User: Which surface does this 92-residue minibinder cover on its target, a methylated-DNA--protein-cysteine methyltransferase from Pseudomonadota?

Target: MKHDTDIRWTAFDGPLGRMIVAATSQGLAGVWFDNQRHLPDMSGWREDAADPLLQRAVHELTEYFDGRRTAFDLPLDLQAGTAFQQSVWRALLAIPRGETISYRTLSERIGRPAAVRAVGSAVGRNPISVVVPCHRVLGADHSLTGYAGGLERKAALLRLENAHPQSSRTACRSANPLQGGTASGRA

Starting binder: MVDYSEEIKEKLEEIKGLLKTDVEEALEAALDLADDFQGRNRELYYKLKAAYEKLIEDFFSEESEEWKKLSPEEKYEKYKKAVDKVAEEVLQ

Here is the predicted structure of the unmutated complex.
Amino acid sequence: MKHDTDIRWTAFDGPLGRMIVAATSQGLAGVWFDNQRHLPDMSGWREDAADPLLQRAVHELTEYFDGRRTAFDLPLDLQAGTAFQQSVWRALLAIPRGETISYRTLSERIGRPAAVRAVGSAVGRNPISVVVPCHRVLGADHSLTGYAGGLERKAALLRLENAHPQSSRTACRSANPLQGGTASGRA
Amino acid sequence: MVDYSEEIKEKLEEIKGLLKTDVEEALEAALDLADDFQGRNRELYYKLKAAYEKLIEDFFSEESEEWKKLSPEEKYEKYKKAVDKVAEEVLQ
Repeated sequence: MKHDTDIRWTAFDGPLGRMIVAATSQGLAGVWFDNQRHLPDMSGWREDAADPLLQRAVHELTEYFDGRRTAFDLPLDLQAGTAFQQSVWRALLAIPRGETISYRTLSERIGRPAAVRAVGSAVGRNPISVVVPCHRVLGADHSLTGYAGGLERKAALLRLENAHPQSSRTACRSANPLQGGTASGRA
Repeated sequence: MVDYSEEIKEKLEEIKGLLKTDVEEALEAALDLADDFQGRNRELYYKLKAAYEKLIEDFFSEESEEWKKLSPEEKYEKYKKAVDKVAEEVLQ
């Protein structure tokens, strides 16, 4: 676990509410929804809307919410997490857009099959919402179960990504994202 | 000057009590304890996070051949000793 003392941040308004982004010298260290669970203590952080990495993060997140970006190209800094937490968060990065896995599967992928609840606790403390895709992990019964930003936001992210079982059907090919929240034209 | 030693001791005893019934609940309580200090005391926050990490490693070593040989009572005693050890490290 490592500590960076020069943390820069800015905020922007997205379709799921106000969001905060933060960076260290090593990369993007945080993305949070306003008023989510597990918000960090931001005392001592330096607001800097002109920071190039923060501007890139805002830009890429905006493209993602507009349906114009499917993968992020941002350097990430996960060093504030424990080794266990970092192993969980790195495994989240391997879950493709449009797919979901169970907490049990995630626990198995990190070599800790007995630690399912501890994995769930680490998932809920993901510091980089959206970019590290903790919203792609579901309960064994396909329930949403939990999300630090709230279940409505989790459902919205999954719908944007066509990650529901209905989106895995082959009813559509090459179609663009639908406006107005109706039938999927992709997956 | 705020001294958190008694609060932390009390929470760690509660965590040890959970070991008899639910090891993962004890771990969640340890993580919650650490996170509670993030805005209250930065040094203790990092010490408690390191303690949590050590408990994870100690509690979920079940794939080792040494772990597989332990009785349930021996596992409980190892869990308890692990908590006592991290308590000493945090509270020294």

Expert: It mainly covers two stretches of the target, each a loop running into a helix: one around Thr82 and Phe84, and an arginine-rich one from Arg112 to Arg125. The binder lies against them with its second and third helices. All structures and binding changes here are computed, reflecting how a structure prediction model rates each variant's interface, and none is measured. Each design is compared with the reference, the best design so far, initially the starting binder.

User: Does E53D confer improved predicted recognition of the target?

Expert: Yes, predicted recognition improves, and this design becomes the reference. In the binder's third helix, Glu53 hydrogen-bonds to the target's Thr82 and the backbone of Ala83 and Phe84. Asp53 keeps those bonds but no longer rests against Phe84, while the binder's Tyr52 gains contact with Thr82 and Phe84. Backbone amides at the start of a helix welcome a carboxylate, and the shorter one probably allows a closer fit.

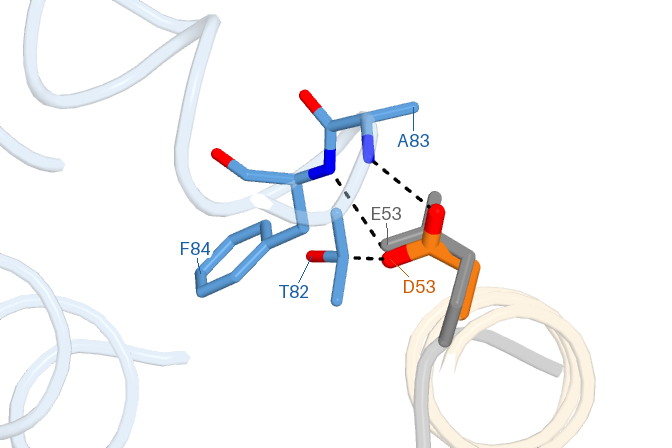
E53D beside the target's Thr82, Ala83 and Phe84, with the old side chain gray, the new one orange and target residues blue. Throughout, dashed lines are the polar contacts of just the one model drawn; a bond that most other predictions lack is treated as absent in the text.

User: Is the K49V variant expected to bind more strongly than the reference?

Expert: No, it is predicted to be much weaker. Lys49, a turn earlier in the same helix, lies against the target's Thr82 and hydrogen-bonds to the backbone of Ala80. Valine still touches Thr82 but has no side-chain donor. The binder's Glu28 also loses Ser121 and Arg125, suggesting that the lysine helps position the wider interface.

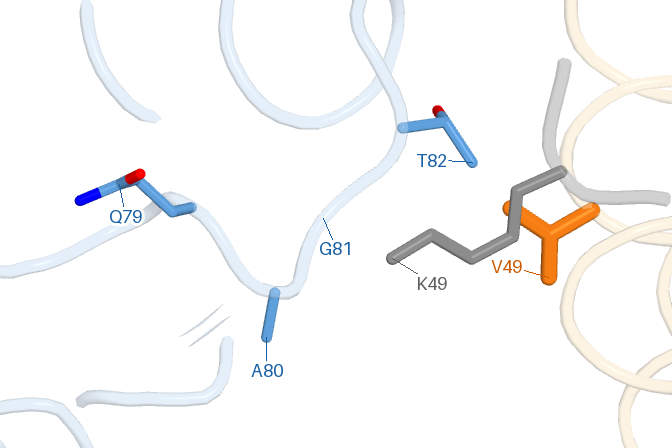
K49V with the target's Gln79, Ala80, Gly81 and Thr82.

User: Summarise the predicted binding consequence of D53H.

Expert: Greatly reduced binding is predicted. The model cannot place this variant on the target with confidence, so its contacts are unknown. A bulkier, mostly neutral histidine is presumably a poor substitute for the carboxylate that meets the backbone of the target's Ala83 and Phe84.

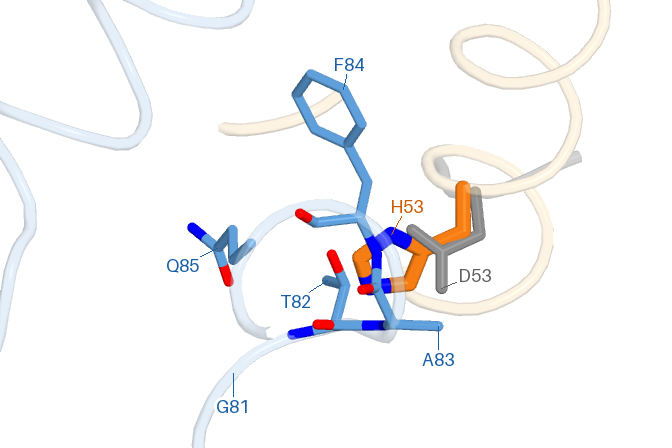
D53H laid onto the earlier design's pose, with target residues Gly81 to Gln85.

User: Does R42Y+Y45W improve recognition in the model?

Expert: Yes, modelled recognition improves, and both mutations join Asp53 in the reference. Early in the binder's third helix, Arg42 hydrogen-bonds to the backbone of the target's Lys2, whereas Tyr42 only brushes Lys2 and His3. Trp45 settles against the target's Ala80, which Tyr45 hardly reaches. The binder's Lys49 gains a bond to the backbone of Gln79, though Tyr52 leaves Phe84. The larger ring may cover this loop better, but neither mutation can be credited alone.

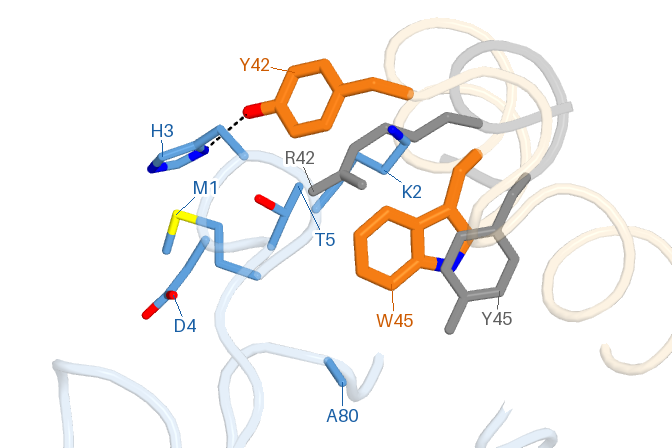
R42Y+Y45W with the target's Met1 to Thr5 and Ala80.

User: Is E28D predicted to be a stronger binder than the reference?

Expert: No, the prediction is weaker, so Glu28 stays. From the binder's second helix, it hydrogen-bonds to the target's Ser121 and forms a salt bridge with Arg125. Aspartate keeps the bridge but loses the serine, apparently being too short to reach both.

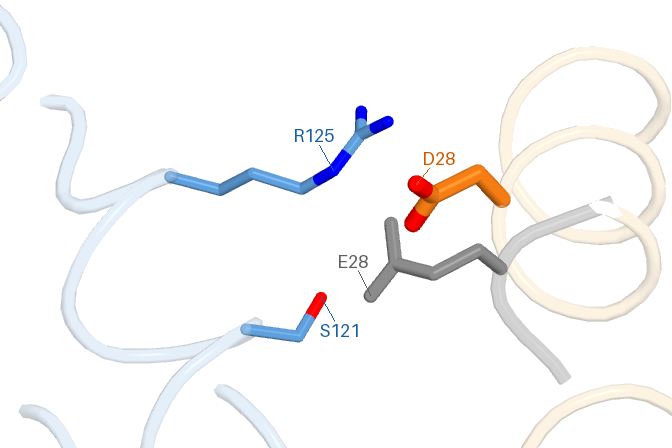
E28D with the target's Ser121 and Arg125.

User: What is the computed effect of L31G+E57W on binding?

Expert: Computed binding falls sharply, and no reliable arrangement of the complex emerges. In the reference, the binder's Leu31, in the second helix, lies against the target's Gln85 and Arg125, and Glu57, in the third, pairs with Arg112. Glycine removes that packing and tends to destabilise helices, while tryptophan replaces a charge with bulk. Either or both could be responsible.

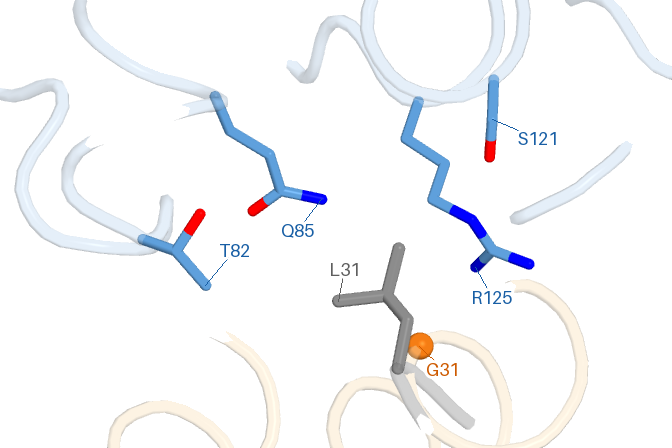
L31G with the target's Thr82, Gln85, Ser121 and Arg125.

User: Does Y42R+E63D give better predicted recognition?

Expert: No, predicted recognition worsens greatly. The restored Arg42 rests on the target's Thr5 instead of grazing Lys2 and His3, and the binder's Lys49 loses its bond to the Gln79 backbone. Position 63, in a binder loop, makes no lasting contact as either acid. That casts suspicion on the arginine, but the mutations are not separated, and these contacts do little to explain so large a drop.

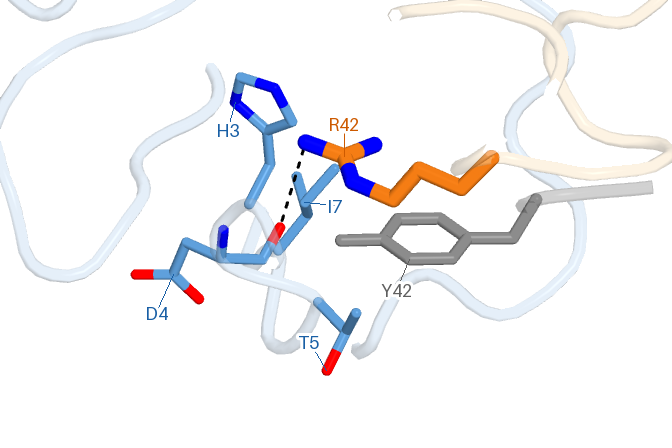
Y42R, with the old binder laid onto the new pose, near the target's His3, Asp4, Thr5 and Ile7.

User: Is the Q38R+W45R variant a stronger binder in the model?

Expert: No, it is modelled as far weaker. In a binder loop, position 38 trades a faint touch on the target's Ala80 for one on Asp41. Arg45 has no stable partner, so the tryptophan's packing on Ala80 disappears. The binder's Glu24 gains a salt bridge with Arg117 and Tyr46 meets Met1, without compensating. Losing the ring is a plausible cause, though Q38R may contribute.

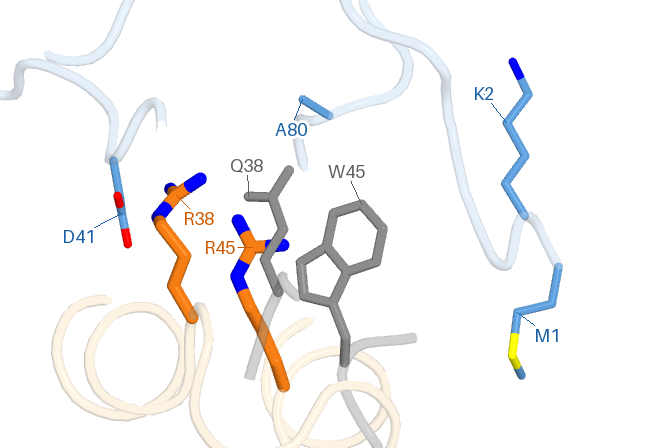
Q38R+W45R with the target's Met1, Lys2, Asp41 and Ala80.

User: Summarise what D32Y is expected to do to binding.

Expert: Strongly reduced binding is expected. Asp32, in the binder's second helix, forms a salt bridge with the target's Arg125, which the uncharged tyrosine scarcely touches. Despite some gains elsewhere, the binder's Leu31, Trp45 and Lys49 lose Gln85, Ala80 and Gln79 respectively. The charge pair seems to help hold the whole binder in register.

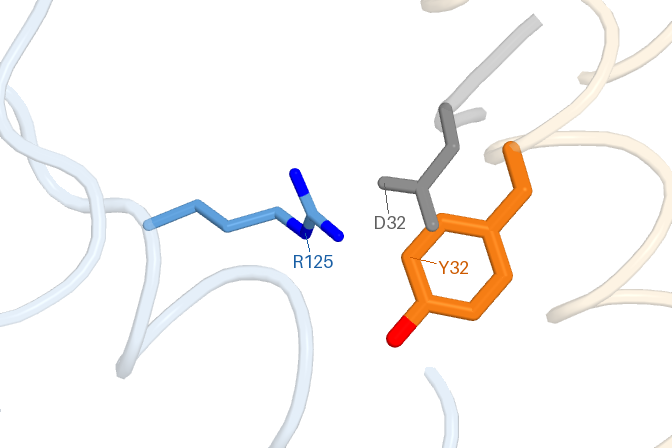
D32Y with the target's Arg125.

User: Does F60G improve computed recognition of the target?

Expert: No, computed recognition is much worse. Phe60, late in the binder's third helix, covers the target's Ala114 and Ala115, and glycine leaves them almost untouched. The binder's Asp22 also loses its salt bridge with Arg117. Such small nonpolar residues probably need a large partner to bury them, and glycine may loosen the helix too.

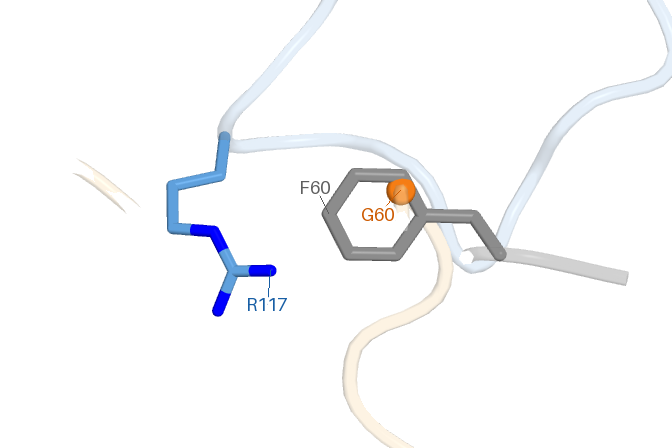
F60G, with the old binder laid onto the new pose, and the target's Arg117.

User: Is D53K expected to be stronger than the reference?

Expert: No, it is expected to be far weaker, and the model finds no dependable placement. Lysine's long, positive side chain cannot accept hydrogen bonds from the backbone of the target's Ala83 and Phe84 as Asp53 does. Together with the histidine result, this suggests that the site needs an acid.

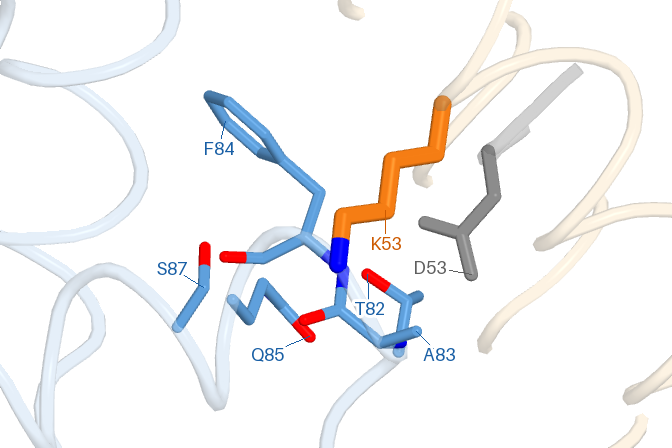
D53K laid onto the earlier design's pose, with the target's Thr82 to Gln85 and Ser87.

User: What is the predicted binding consequence of I56Y?

Expert: Predicted binding is greatly reduced. Ile56, in the binder's third helix, sits against the target's Phe84. Tyrosine keeps that contact and also reaches Arg112 and Ala115, so the contacts alone do not explain the loss. Its larger ring and polar hydroxyl may fit poorly in a space suited to a compact hydrophobic group.

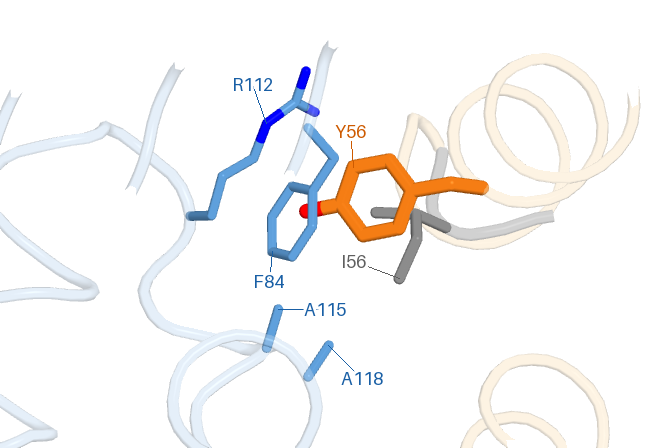
I56Y with the target's Phe84, Arg112, Ala115 and Ala118.

User: Does E57D confer better recognition in the prediction?

Expert: No; predicted recognition is essentially unaffected, and the reference keeps Glu57. Either acid at this binder position forms a salt bridge with the target's Arg112. That long, flexible arginine can probably adjust to the shorter partner.

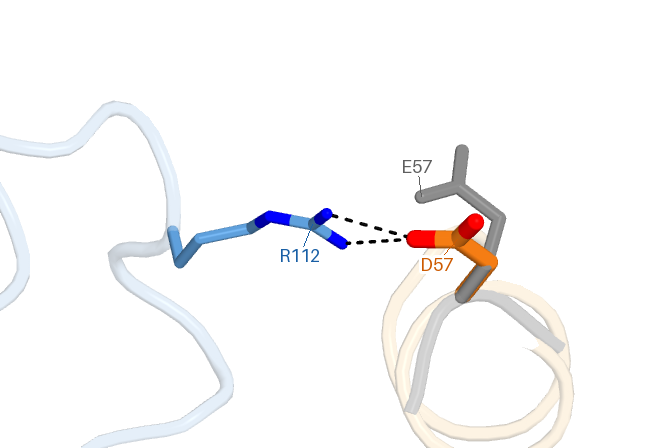
E57D with the target's Arg112.

User: Is the Y46D variant a stronger predicted binder than the reference?

Expert: Yes, it is predicted to be stronger and becomes the reference. Tyr46, in the binder's third helix, only skims the target's Gln79. Asp46 instead lies against Met1 and hydrogen-bonds to His3. A small polar acceptor appears to engage the start of the target chain better than the ring does, although chain ends are often mobile.

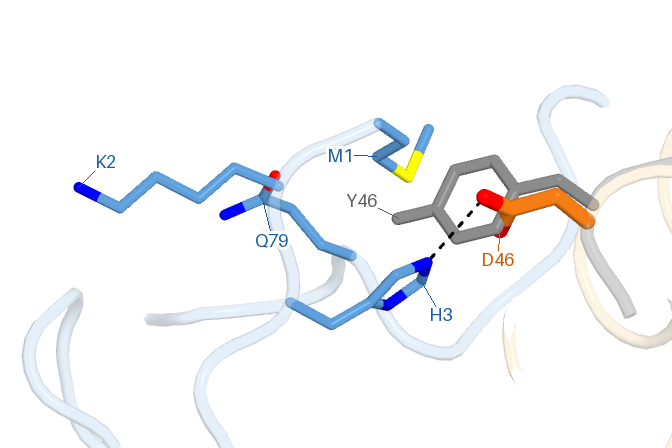
Y46D with the target's Met1, Lys2, His3 and Gln79.

User: Summarise the modelled effect of D22R on binding.

Expert: Modelled binding is reduced, so Asp22 stays. From the loop before the binder's second helix, it forms a salt bridge with the target's Arg117. Arg22 finds no lasting partner, as might be expected when like charges face each other.

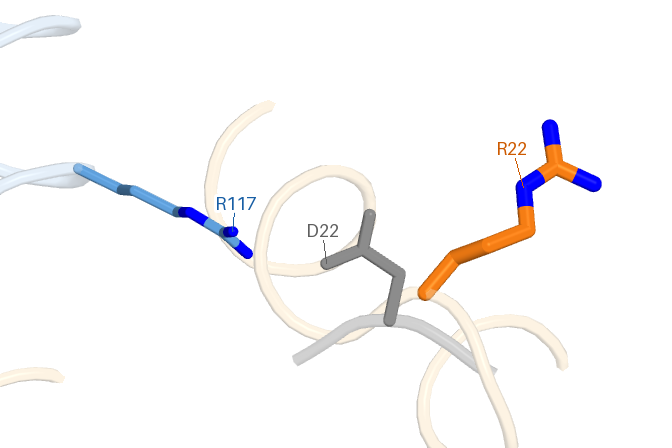
D22R with the target's Arg117.

User: Does D53E improve predicted recognition?

Expert: No, predicted recognition worsens greatly. Glutamate keeps the hydrogen bonds to the target's Thr82, Ala83 and Phe84, and again leans on Phe84. The differences lie mostly elsewhere: the binder's Leu31, Trp45 and Lys49 lose Gln85, Ala80 and Gln79, while Gln38 meets Pro40 and Asp41, and Glu24 bonds to the Arg117 backbone. The extra methylene seems to shift the binder to preserve the local bonds, at the expense of others.

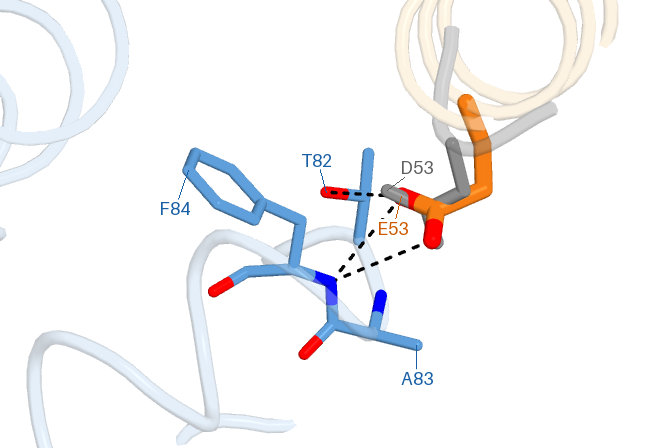
D53E with the target's Thr82, Ala83 and Phe84.

User: Which design is best overall?

Expert: The one carrying R42Y+Y45W+Y46D+E53D. It is predicted to bind far better than the starting binder, with a confidently modelled interface.

Final binder: MVDYSEEIKEKLEEIKGLLKTDVEEALEAALDLADDFQGRNYELWDKLKAAYDKLIEDFFSEESEEWKKLSPEEKYEKYKKAVDKVAEEVLQ

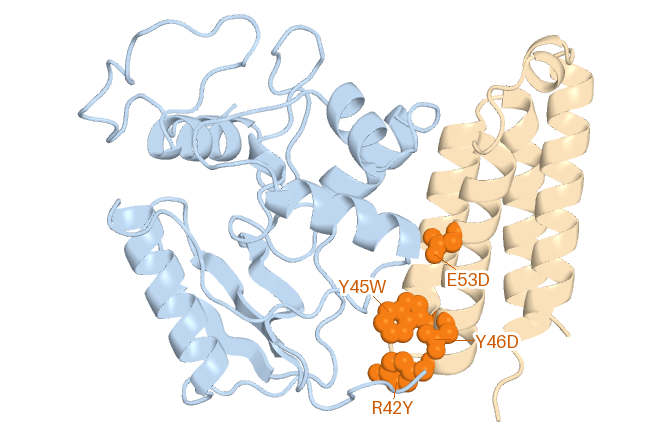
The whole final complex, with the target pale blue, the binder pale orange and the side chains that differ from the start as orange spheres.

User: What does this target want from a binder?

Expert: The predictions favor a short acid at binder position 53, meeting the target's Thr82 and the backbone of Ala83 and Phe84, with Lys49 donating a hydrogen bond to the preceding loop. They also favor acids facing the target's arginines: Asp22 for Arg117, Asp32 for Arg125, Glu28 to span Ser121 and Arg125, and either acid at 57 for Arg112.

For packing, they favor the binder's compact Ile56 on Phe84 and large Phe60 over Ala114 and Ala115. Near the target's Ala80 and first residues, they favor the binder's Asp46 along with Tyr42 and Trp45. The evidence for those aromatics, and for keeping Leu31, comes only from paired mutations.

They argue against glutamate, histidine or lysine at 53, valine at 49, aspartate at 28, tyrosine at 32 or 56, glycine at 60, and a positive charge at 22. Charge alone is not enough: shortening an acid is favored at 53, tolerated at 57 and disfavored at 28, so its length has to suit the site.